The target is a protein-tyrosine-phosphatase from Alphaproteobacteria, possibly a single domain of a larger protein. The site of interest combines the face of a short helix with the loops beside it, and the design facing it is a helical minibinder of 86 residues. All structures and outcomes here are computational predictions, and none has been measured.

Target sequence: MSIGVLFVSTGGICRAPMAAGVFRTFATRARIEDRFDIAAVGTFDGHAGEPPSLLAFEVAQRRGYDVPVAPVRPLRPEDLSRYDHLIAMDRSTLAALRWMAPSGRTDLPQLLMRHVPQAAAIDIVDPYGGTAEDYERALDLIEKGCAGLMMTIVSNGNPSLQGKIHEDLP

Starting binder: GLSPSAAAILLKEEKVQEALNSLDDEDAAAILTVVNVMARGGDPYTDEELEEIVRDLAAGVQEGLDIPRVLAKKKQELREERERNQ

Predicted complex (target, then binder):
């Protein structure tokens, strides 16, 4: 059975796809990528069916991350019941996810940067319409957040993953 | 995108603007995100139903209420109204 991880951003074409690419790459390096069902969605409909931002793809690829090229889909209410981890890129998205979550799941949505042990919870600023430097800054945070998220998932009682993660994560 | 979101359509209404005007930008953005997500699906809420949701959430935020409970209660009320009107 796969561990479902859903990355959620407003547009769904920048931060969420980059996070999905980074997380999948970390899982591949640890040889556990087949244990995950990883997706990226947007809460805003305007980019539905578009590919991820070209600049998001290019910036991530230069660091060795393979951003999914599949068309972005919008978040649906049913997604809130389907995934084991609901990961927001910013606090307004986090609040919305928690408000919509079914009874008993209102604490499940978490901010990506919450998983970084020494960081205060912070937003990852939407780089859309910005420069390559804006995407680089977002990706810097995403790398740290995804590493922390992987460790959180492993530490929460998946013993076969724990052995792999301790050896292979940066 | 070129298609207006549910939130964009509702923001044309003065009542919606008034409900959101006194909120922090983060809370207003969260309410609009809820509206956009809830407008999707096989049995979507009408514009009138979404407006009621916006007003209840905005009031709940201002009053410091448990917003998941406010939303769940409103969804149940709207479902019961639909059942009575069938």
């Amino acid at each position: 059975m796969s561990i479902g991880v859903l990355f959620v951003s407003t547009g769904g074409i920048c931060r969420a796809p980059m996070a999905a690419g980074v997380f999948r790459t970390f899982a591949t390096r640890a040889r556990i990528e087949d244990r995950f069902d990883i997706a990226a969605v947007g809460t805003f409909d305007g980019h539905a069916g578009e590919p991820p931002s070209l600049l998001a793809f290019e910036v991530a690829q230069r660091r060795g991350y393979d951003v999914p090229v599949a068309p972005v889909r919008p978040l649906r209410p049913e997604d809130l019941s389907r995934y084991d981890h609901l990961i927001a890129m910013d606090r307004s998205t986090l609040a919305a996810l928690r408000w919509m979550a079914p009874s008993g799941r209102t604490d499940l949505p978490q901010l990506l940067m919450r998983h970084v042990p020494q960081a205060a919870a912070i937003d990852i600023v939407d780089p859309y319409g910005g420069t390559a430097e804006d995407y680089e800054r977002a990706l810097d945070l995403i790398e740290k957040g995804c590493a922390g998220l992987m460790m959180t998932i492993v530490s929460n009682g998946n013993p076969s993953l724990q052995g792999k993660i301790h050896e292979d994560l940066p | 995108g070129l298609s207006p979101s549910a939130a964009a359509i509702l923001l044309k209404e003065e009542k919606v603007q008034e409900a959101l005007n006194s909120l922090d930008d983060e809370d207003a953005a969260a309410i609009l995100t809820v509206v956009n997500v809830m407008a999707r699906g096989g049995d979507p809420y009408t514009d009138e139903e979404l407006e009621e949701i916006v007003r209840d959430l905005a009031a709940g935020v201002q009053e410091g209420l448990d917003i998941p409970r406010v939303l769940a209660k409103k969804k149940q009320e709207l479902r019961e109204e639909r059942e009575r009107n069938q």

In the starting model, the binder's third helix runs across the site. Binder A30, I31 and V34 lie against the target helix carrying A96, W99 and M100, while V37 and R40 meet the target loops around D45 and L75. Binder V61, I67, P68 and L71, from the next two helices, also reach W99 or M100. Each trial makes one or two swaps in the template, meaning the best design so far, and is compared with it.

Trial 1 combines E26Q and L71D, and the result is a much poorer predicted binder. In the template, E26 in the third helix lies against target R91 and S92, and L71 in the fifth touches target M100. The variant has no reliable pose, so its contacts are unknown. Putting a charged aspartate beside a nonpolar methionine is plausibly costly, but removing the charge near R91 could matter too.

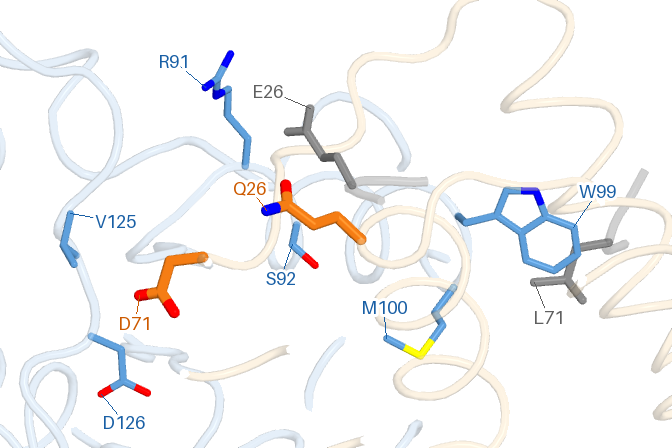
E26Q and L71D near target R91, S92, W99 and M100, with old side chains in gray, new ones in orange and target residues in blue. Here and below, any dashes link polar atoms that lie close in one sampled model; the discussion ignores those that don't recur across predictions.

Trial 2, V37Q, is far inferior by the score. Valine here nestles among target L75, R76, P77 and M100, and with glutamine the complex cannot be modelled with confidence. Glutamine is longer and carries an amide that needs hydrogen-bond partners, so it probably suits this snug, mostly nonpolar spot badly.

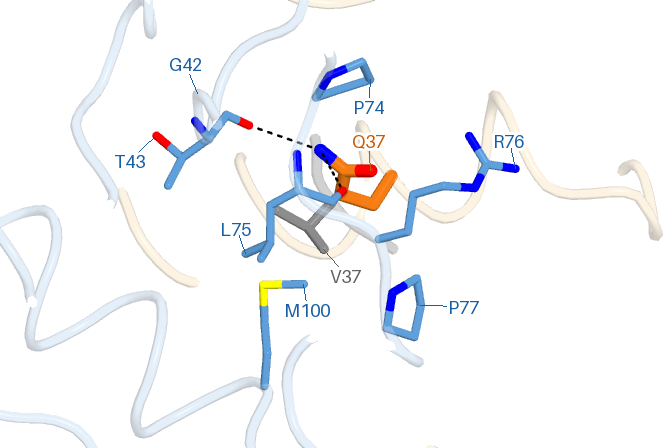
V37Q among target T43, P74, L75, R76, P77 and M100.

Trial 3 pairs R40S with P68L and also gives a much poorer predicted binder. Binder R40 forms a salt bridge with target D45, hydrogen-bonds to the backbone of T43 and L75, and touches P74. Binder P68 rests on target W99 and T106. Serine is too short to copy arginine's reach, and leucine changes both shape and backbone freedom at position 68. No dependable pose emerges, and either swap could be responsible.

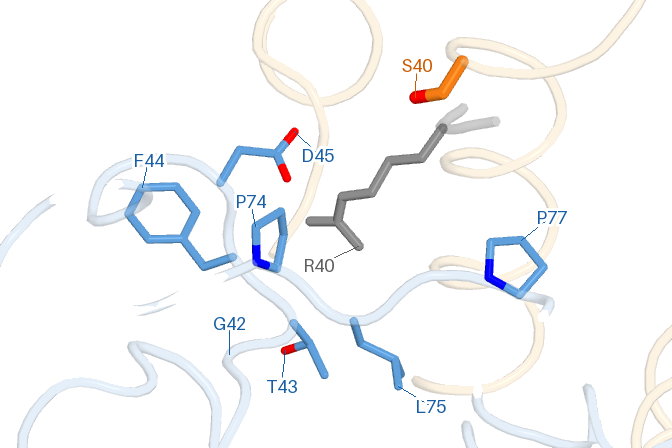
R40S near target T43, D45, P74 and L75, with the variant overlaid on the earlier design's pose.

In trial 4, L11A comes out about level by the score. Neither leucine nor alanine at this position in the first helix keeps a steady contact with the target, which probably explains the tolerance. Binder L2 picks up a contact with target H47, but with no overall gain, the starting design remains the template.

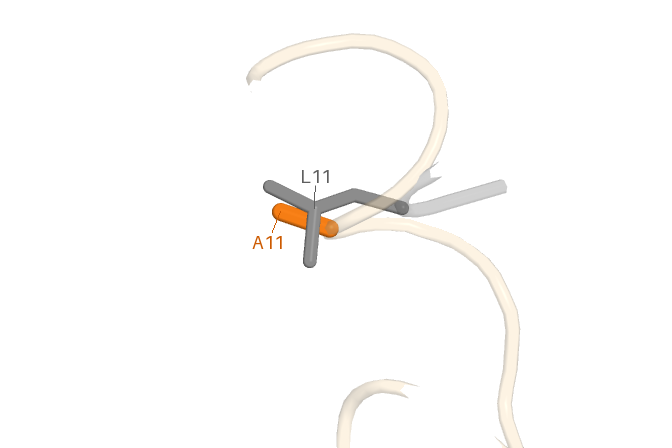
L11A, with no target residue close enough to be drawn.

Trial 5 makes V34I and N36K, yielding a poorer predicted binder. In the template, V34 fits against target A96, W99 and M100, while N36 only grazes target T43. Isoleucine's extra carbon may crowd a close fit, or the long, charged lysine may sit badly by the loop. The variant's pose is too uncertain to tell these possibilities apart.

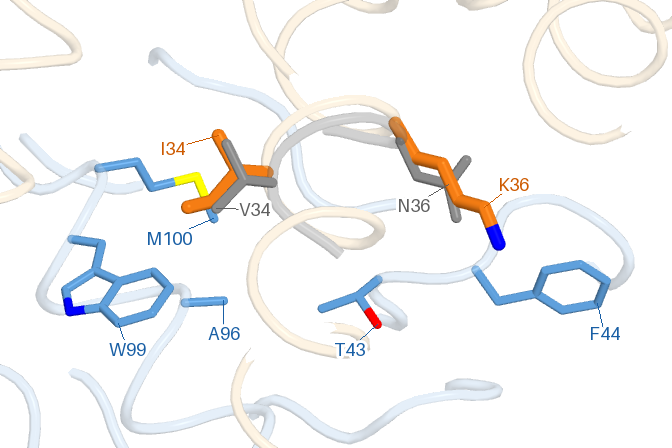
V34I and N36K near target T43, F44, A96, W99 and M100.

With I67Y, trial 6 is inferior by the score, and by a wide margin. Binder I67, in the fifth helix, lies against target W99, and the tyrosine variant finds no trustworthy pose. An aromatic ring might seem a natural partner for tryptophan, but a larger, rigid side chain probably cannot fit the space that isoleucine fills.

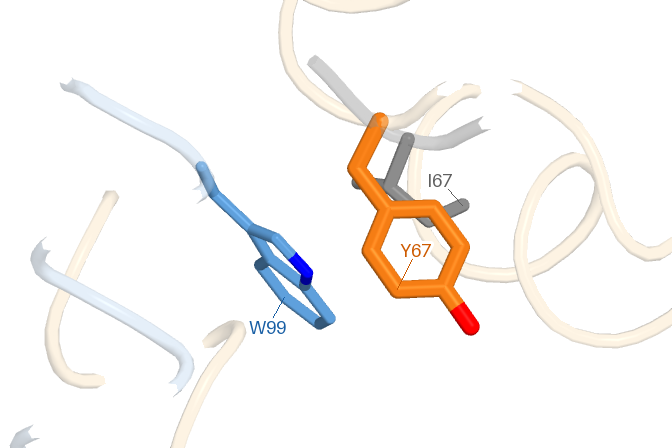
I67Y beside target W99.

Trial 7 tests A30M, which is a better predicted binder. Alanine touches target A96 and W99, and methionine keeps both while extending to S92 and A95. The small side chains on this part of the target helix appear to leave room for a long, flexible, nonpolar residue to lie across them. The gain comes even though binder E26 loses its contacts with R91 and S92, and binder T33 its contact with A96. This variant becomes the template.

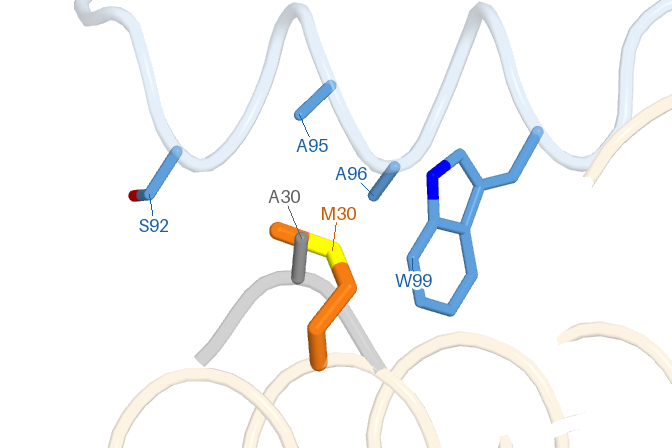
A30M against target S92, A95, A96 and W99.

Trial 8 brings in R40N and G42E, and the pair is superior by the score. Asparagine gives up arginine's salt bridge with target D45 and its hydrogen bonds involving T43, L75 and R76, but it hydrogen-bonds to D45 and still touches P74. In the binder loop just after the third helix, G42 offers only a backbone hydrogen bond to target E78. Glutamate keeps that bond and adds salt bridges with target R76 and R82, although it also lies against the like-charged E78.

Nearby, binder M38 gains contacts with target P77 and M100 and binder V37 with T43, while M30 loses S92. The new charge pairing is an appealing explanation, but the two swaps arrive together and neither can take sole credit. Both are carried into the template.

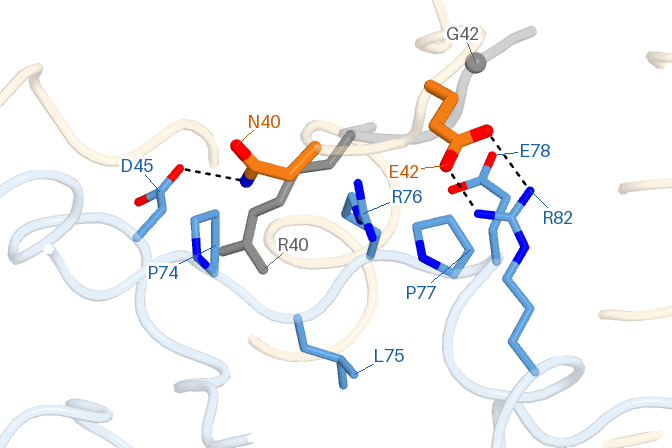
R40N and G42E near target D45, P74, R76, E78 and R82.

In trial 9, N40G with E42G makes a far poorer predicted binder. Glycine at 40 loses the hydrogen bond to target D45 and the contact with P74, and merely brushes R76. Glycine at 42 retains the backbone bond to E78 but has no side chain for the salt bridges. Binder T33 and V37 also lose target T43, and binder M38 loses P77. These two side chains seem to anchor the end of the helix between them, though a glycine at 40 may also loosen the helix itself.

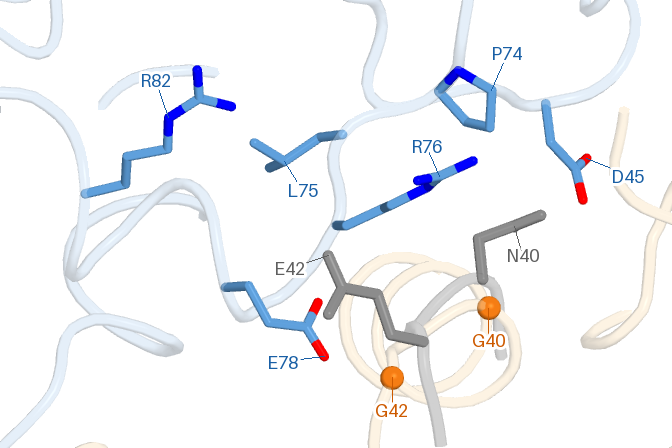
N40G and E42G near target D45, P74, R76, E78 and R82.

Trial 10 introduces A29R and V61I, giving a design that is superior by the score. Position 29 has no steady target contact as either alanine or arginine. Position 61, in the fourth helix, touches target W99 as both valine and isoleucine. The larger isoleucine may fill that space more fully, and elsewhere binder S3 gains a backbone-to-backbone hydrogen bond with target G46. The contacts do not show which swap helps or why. The template takes on both.

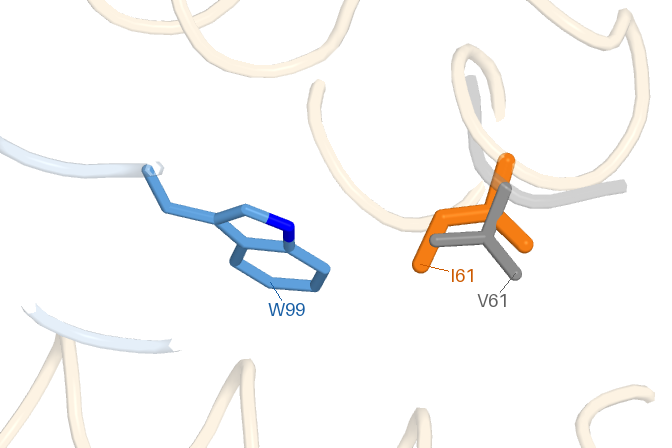
V61I beside target W99.

Trial 11, S5T, produces a poorer predicted binder. Serine in the binder's N-terminal loop lies against target F44, whereas threonine hydrogen-bonds to D45 instead. The surroundings rearrange: binder S3 and P4 now touch target F44 and G46, and binder N36 bonds to the backbone of T43. In exchange, binder L2 leaves target H47, and the backbone hydrogen bonds from S3 to G46 and from A6 to D45 disappear. The added methyl group seems to shift the loop into a less favorable position, so a new hydrogen bond need not be a net gain.

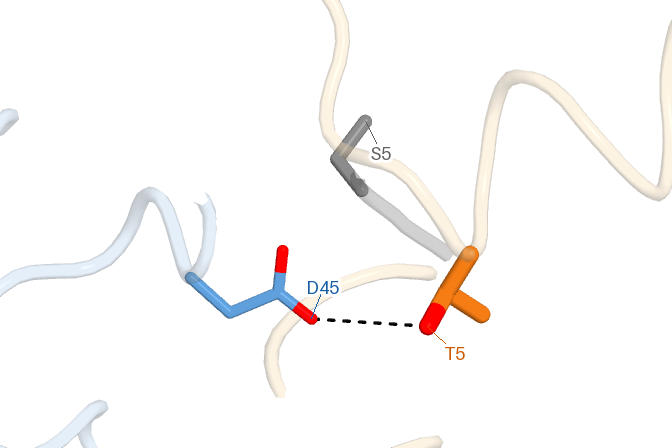
S5T near target D45, with the old binder overlaid on the new pose.

Trial 12 restores two starting residues through M30A and N40R, and is inferior by the score. Alanine loses target A95, though it touches S92, A96 and W99. Arginine recovers its salt bridge with D45 and its bonds to the backbone of T43 and L75, and binder E26 returns to target R91 and S92, forming a salt bridge with R91. However, binder V34 loses W99, and S3 and A6 lose their backbone bonds to the target loop. The result agrees with the benefit of methionine in trial 7, but leaves open whether asparagine or arginine is preferable at 40.

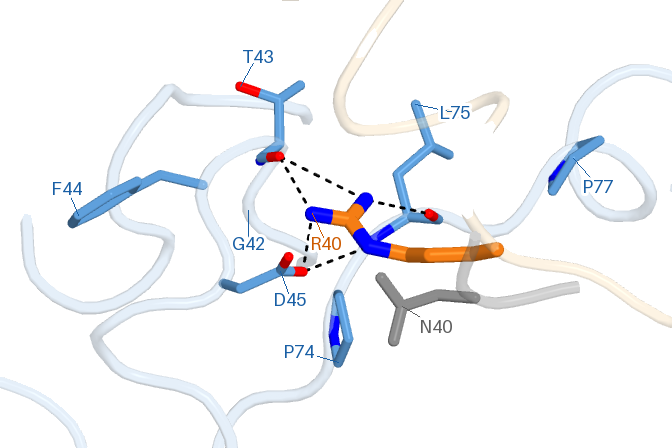
N40R near target T43, D45, P74 and L75.

G41H and E42D, in trial 13, leave the design far inferior by the score. Histidine rests on target P77, which glycine only skims. Aspartate keeps the backbone bond to E78 and remains close to its negative charge, but loses the salt bridges with R76 and R82. Binder N36 and N40 also lose their contacts with target D45, and S3 its bond to G46. Being one carbon shorter, aspartate may suffer the repulsion without reaching the arginines. Replacing glycine could also distort the loop, so the blame cannot be assigned.

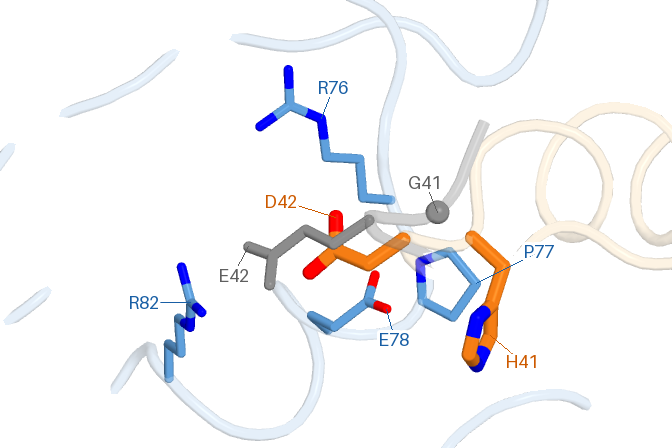
G41H and E42D near target R76, P77, E78 and R82.

Trial 14 makes the single swap V37L, and the design becomes a much poorer predicted binder. Leucine still touches target T43, L75 and M100 but loses R76 and P77. Farther off, binder L2, S3 and S5 lose their contacts with target H47, G46 and F44, respectively. Since leucine is nonpolar, polarity alone cannot explain the sensitivity of this position. Both it and glutamine are longer than valine, which suggests that a compact shape lets the helix seat properly.

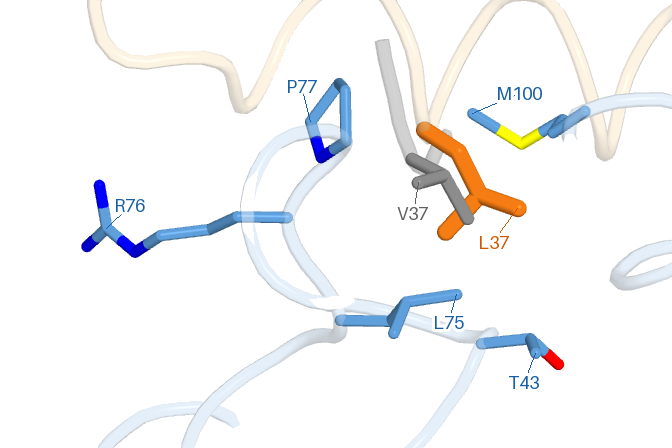
V37L among target T43, L75, R76, P77 and M100.

Trial 15 trims two side chains with L2G and I31A, and the outcome is inferior by the score. Binder L2 lies on target F44 and H47, whereas glycine makes only glancing contact with G46 and E50. In the third helix, I31 presses on target W99, which alanine hardly reaches. Each swap removes nonpolar contact with an aromatic ring, and either or both may account for the decline.

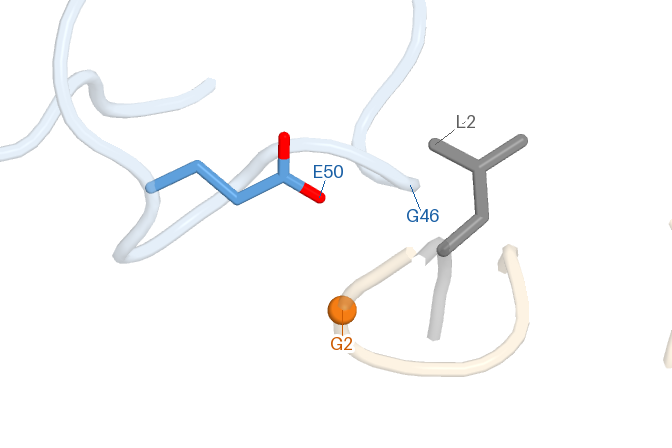
L2G near target G46 and E50, with the old binder overlaid on the new pose.

In trial 16, V37W together with I67F gives a far poorer predicted binder. The template's V37 sits among target T43, L75, R76, P77 and M100, and its I67 against W99, but the variant has no credible pose. Both swaps put large rings in place of branched aliphatic side chains. Crowding is a likely cause and fits the earlier results at both positions, although this trial cannot separate the two.

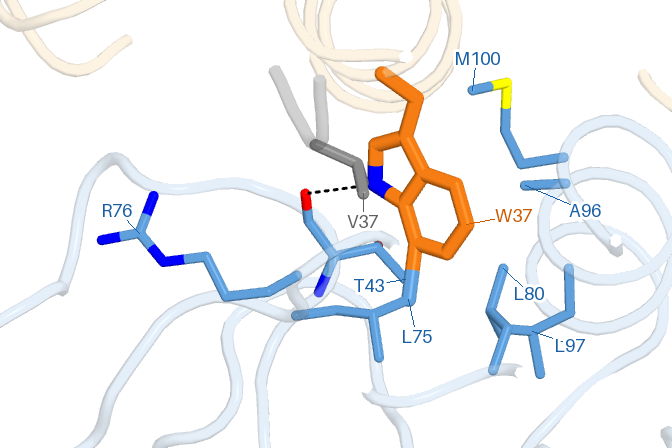
V37W among target T43, L75, R76, A96, L97 and M100.

The best design overall is the template from trial 10. It carries A29R, A30M, R40N, G42E and V61I, and is a far better predicted binder than the starting design, with a confidently modelled interface.

Final binder: GLSPSAAAILLKEEKVQEALNSLDDEDARMILTVVNVMANGEDPYTDEELEEIVRDLAAGIQEGLDIPRVLAKKKQELREERERNQ

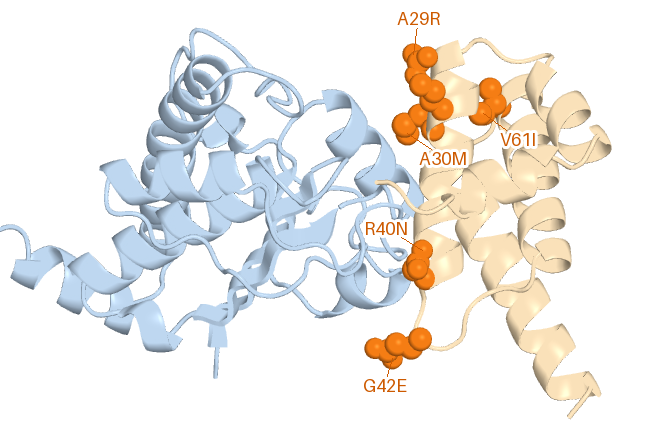
The whole final complex, with the target in pale blue, the binder in pale orange and the side chains that differ from the start as orange spheres.

For this target, the predictions favor a closely fitted nonpolar surface around its W99 and M100, formed by binder M30, I31, V34, M38, I61, I67, P68 and L71. The clearest single-swap evidence supports a long, flexible methionine at 30, a compact valine at 37 and isoleucine rather than tyrosine at 67. At the end of the third helix, the favored combination is a hydrogen-bonding side chain at 40 for target D45, glycine at 41, and a glutamate at 42 that reaches target R76 and R82, though these were tested only in paired swaps. At the N-terminus, the models favor serine at 5 and, less certainly, leucine at 2, with the binder backbone bonded to target D45 and G46. They argue against longer side chains at 37, aromatic rings at 67 and stripping the side chains from 40 and 42 together, and more tentatively against placing a charge beside target M100.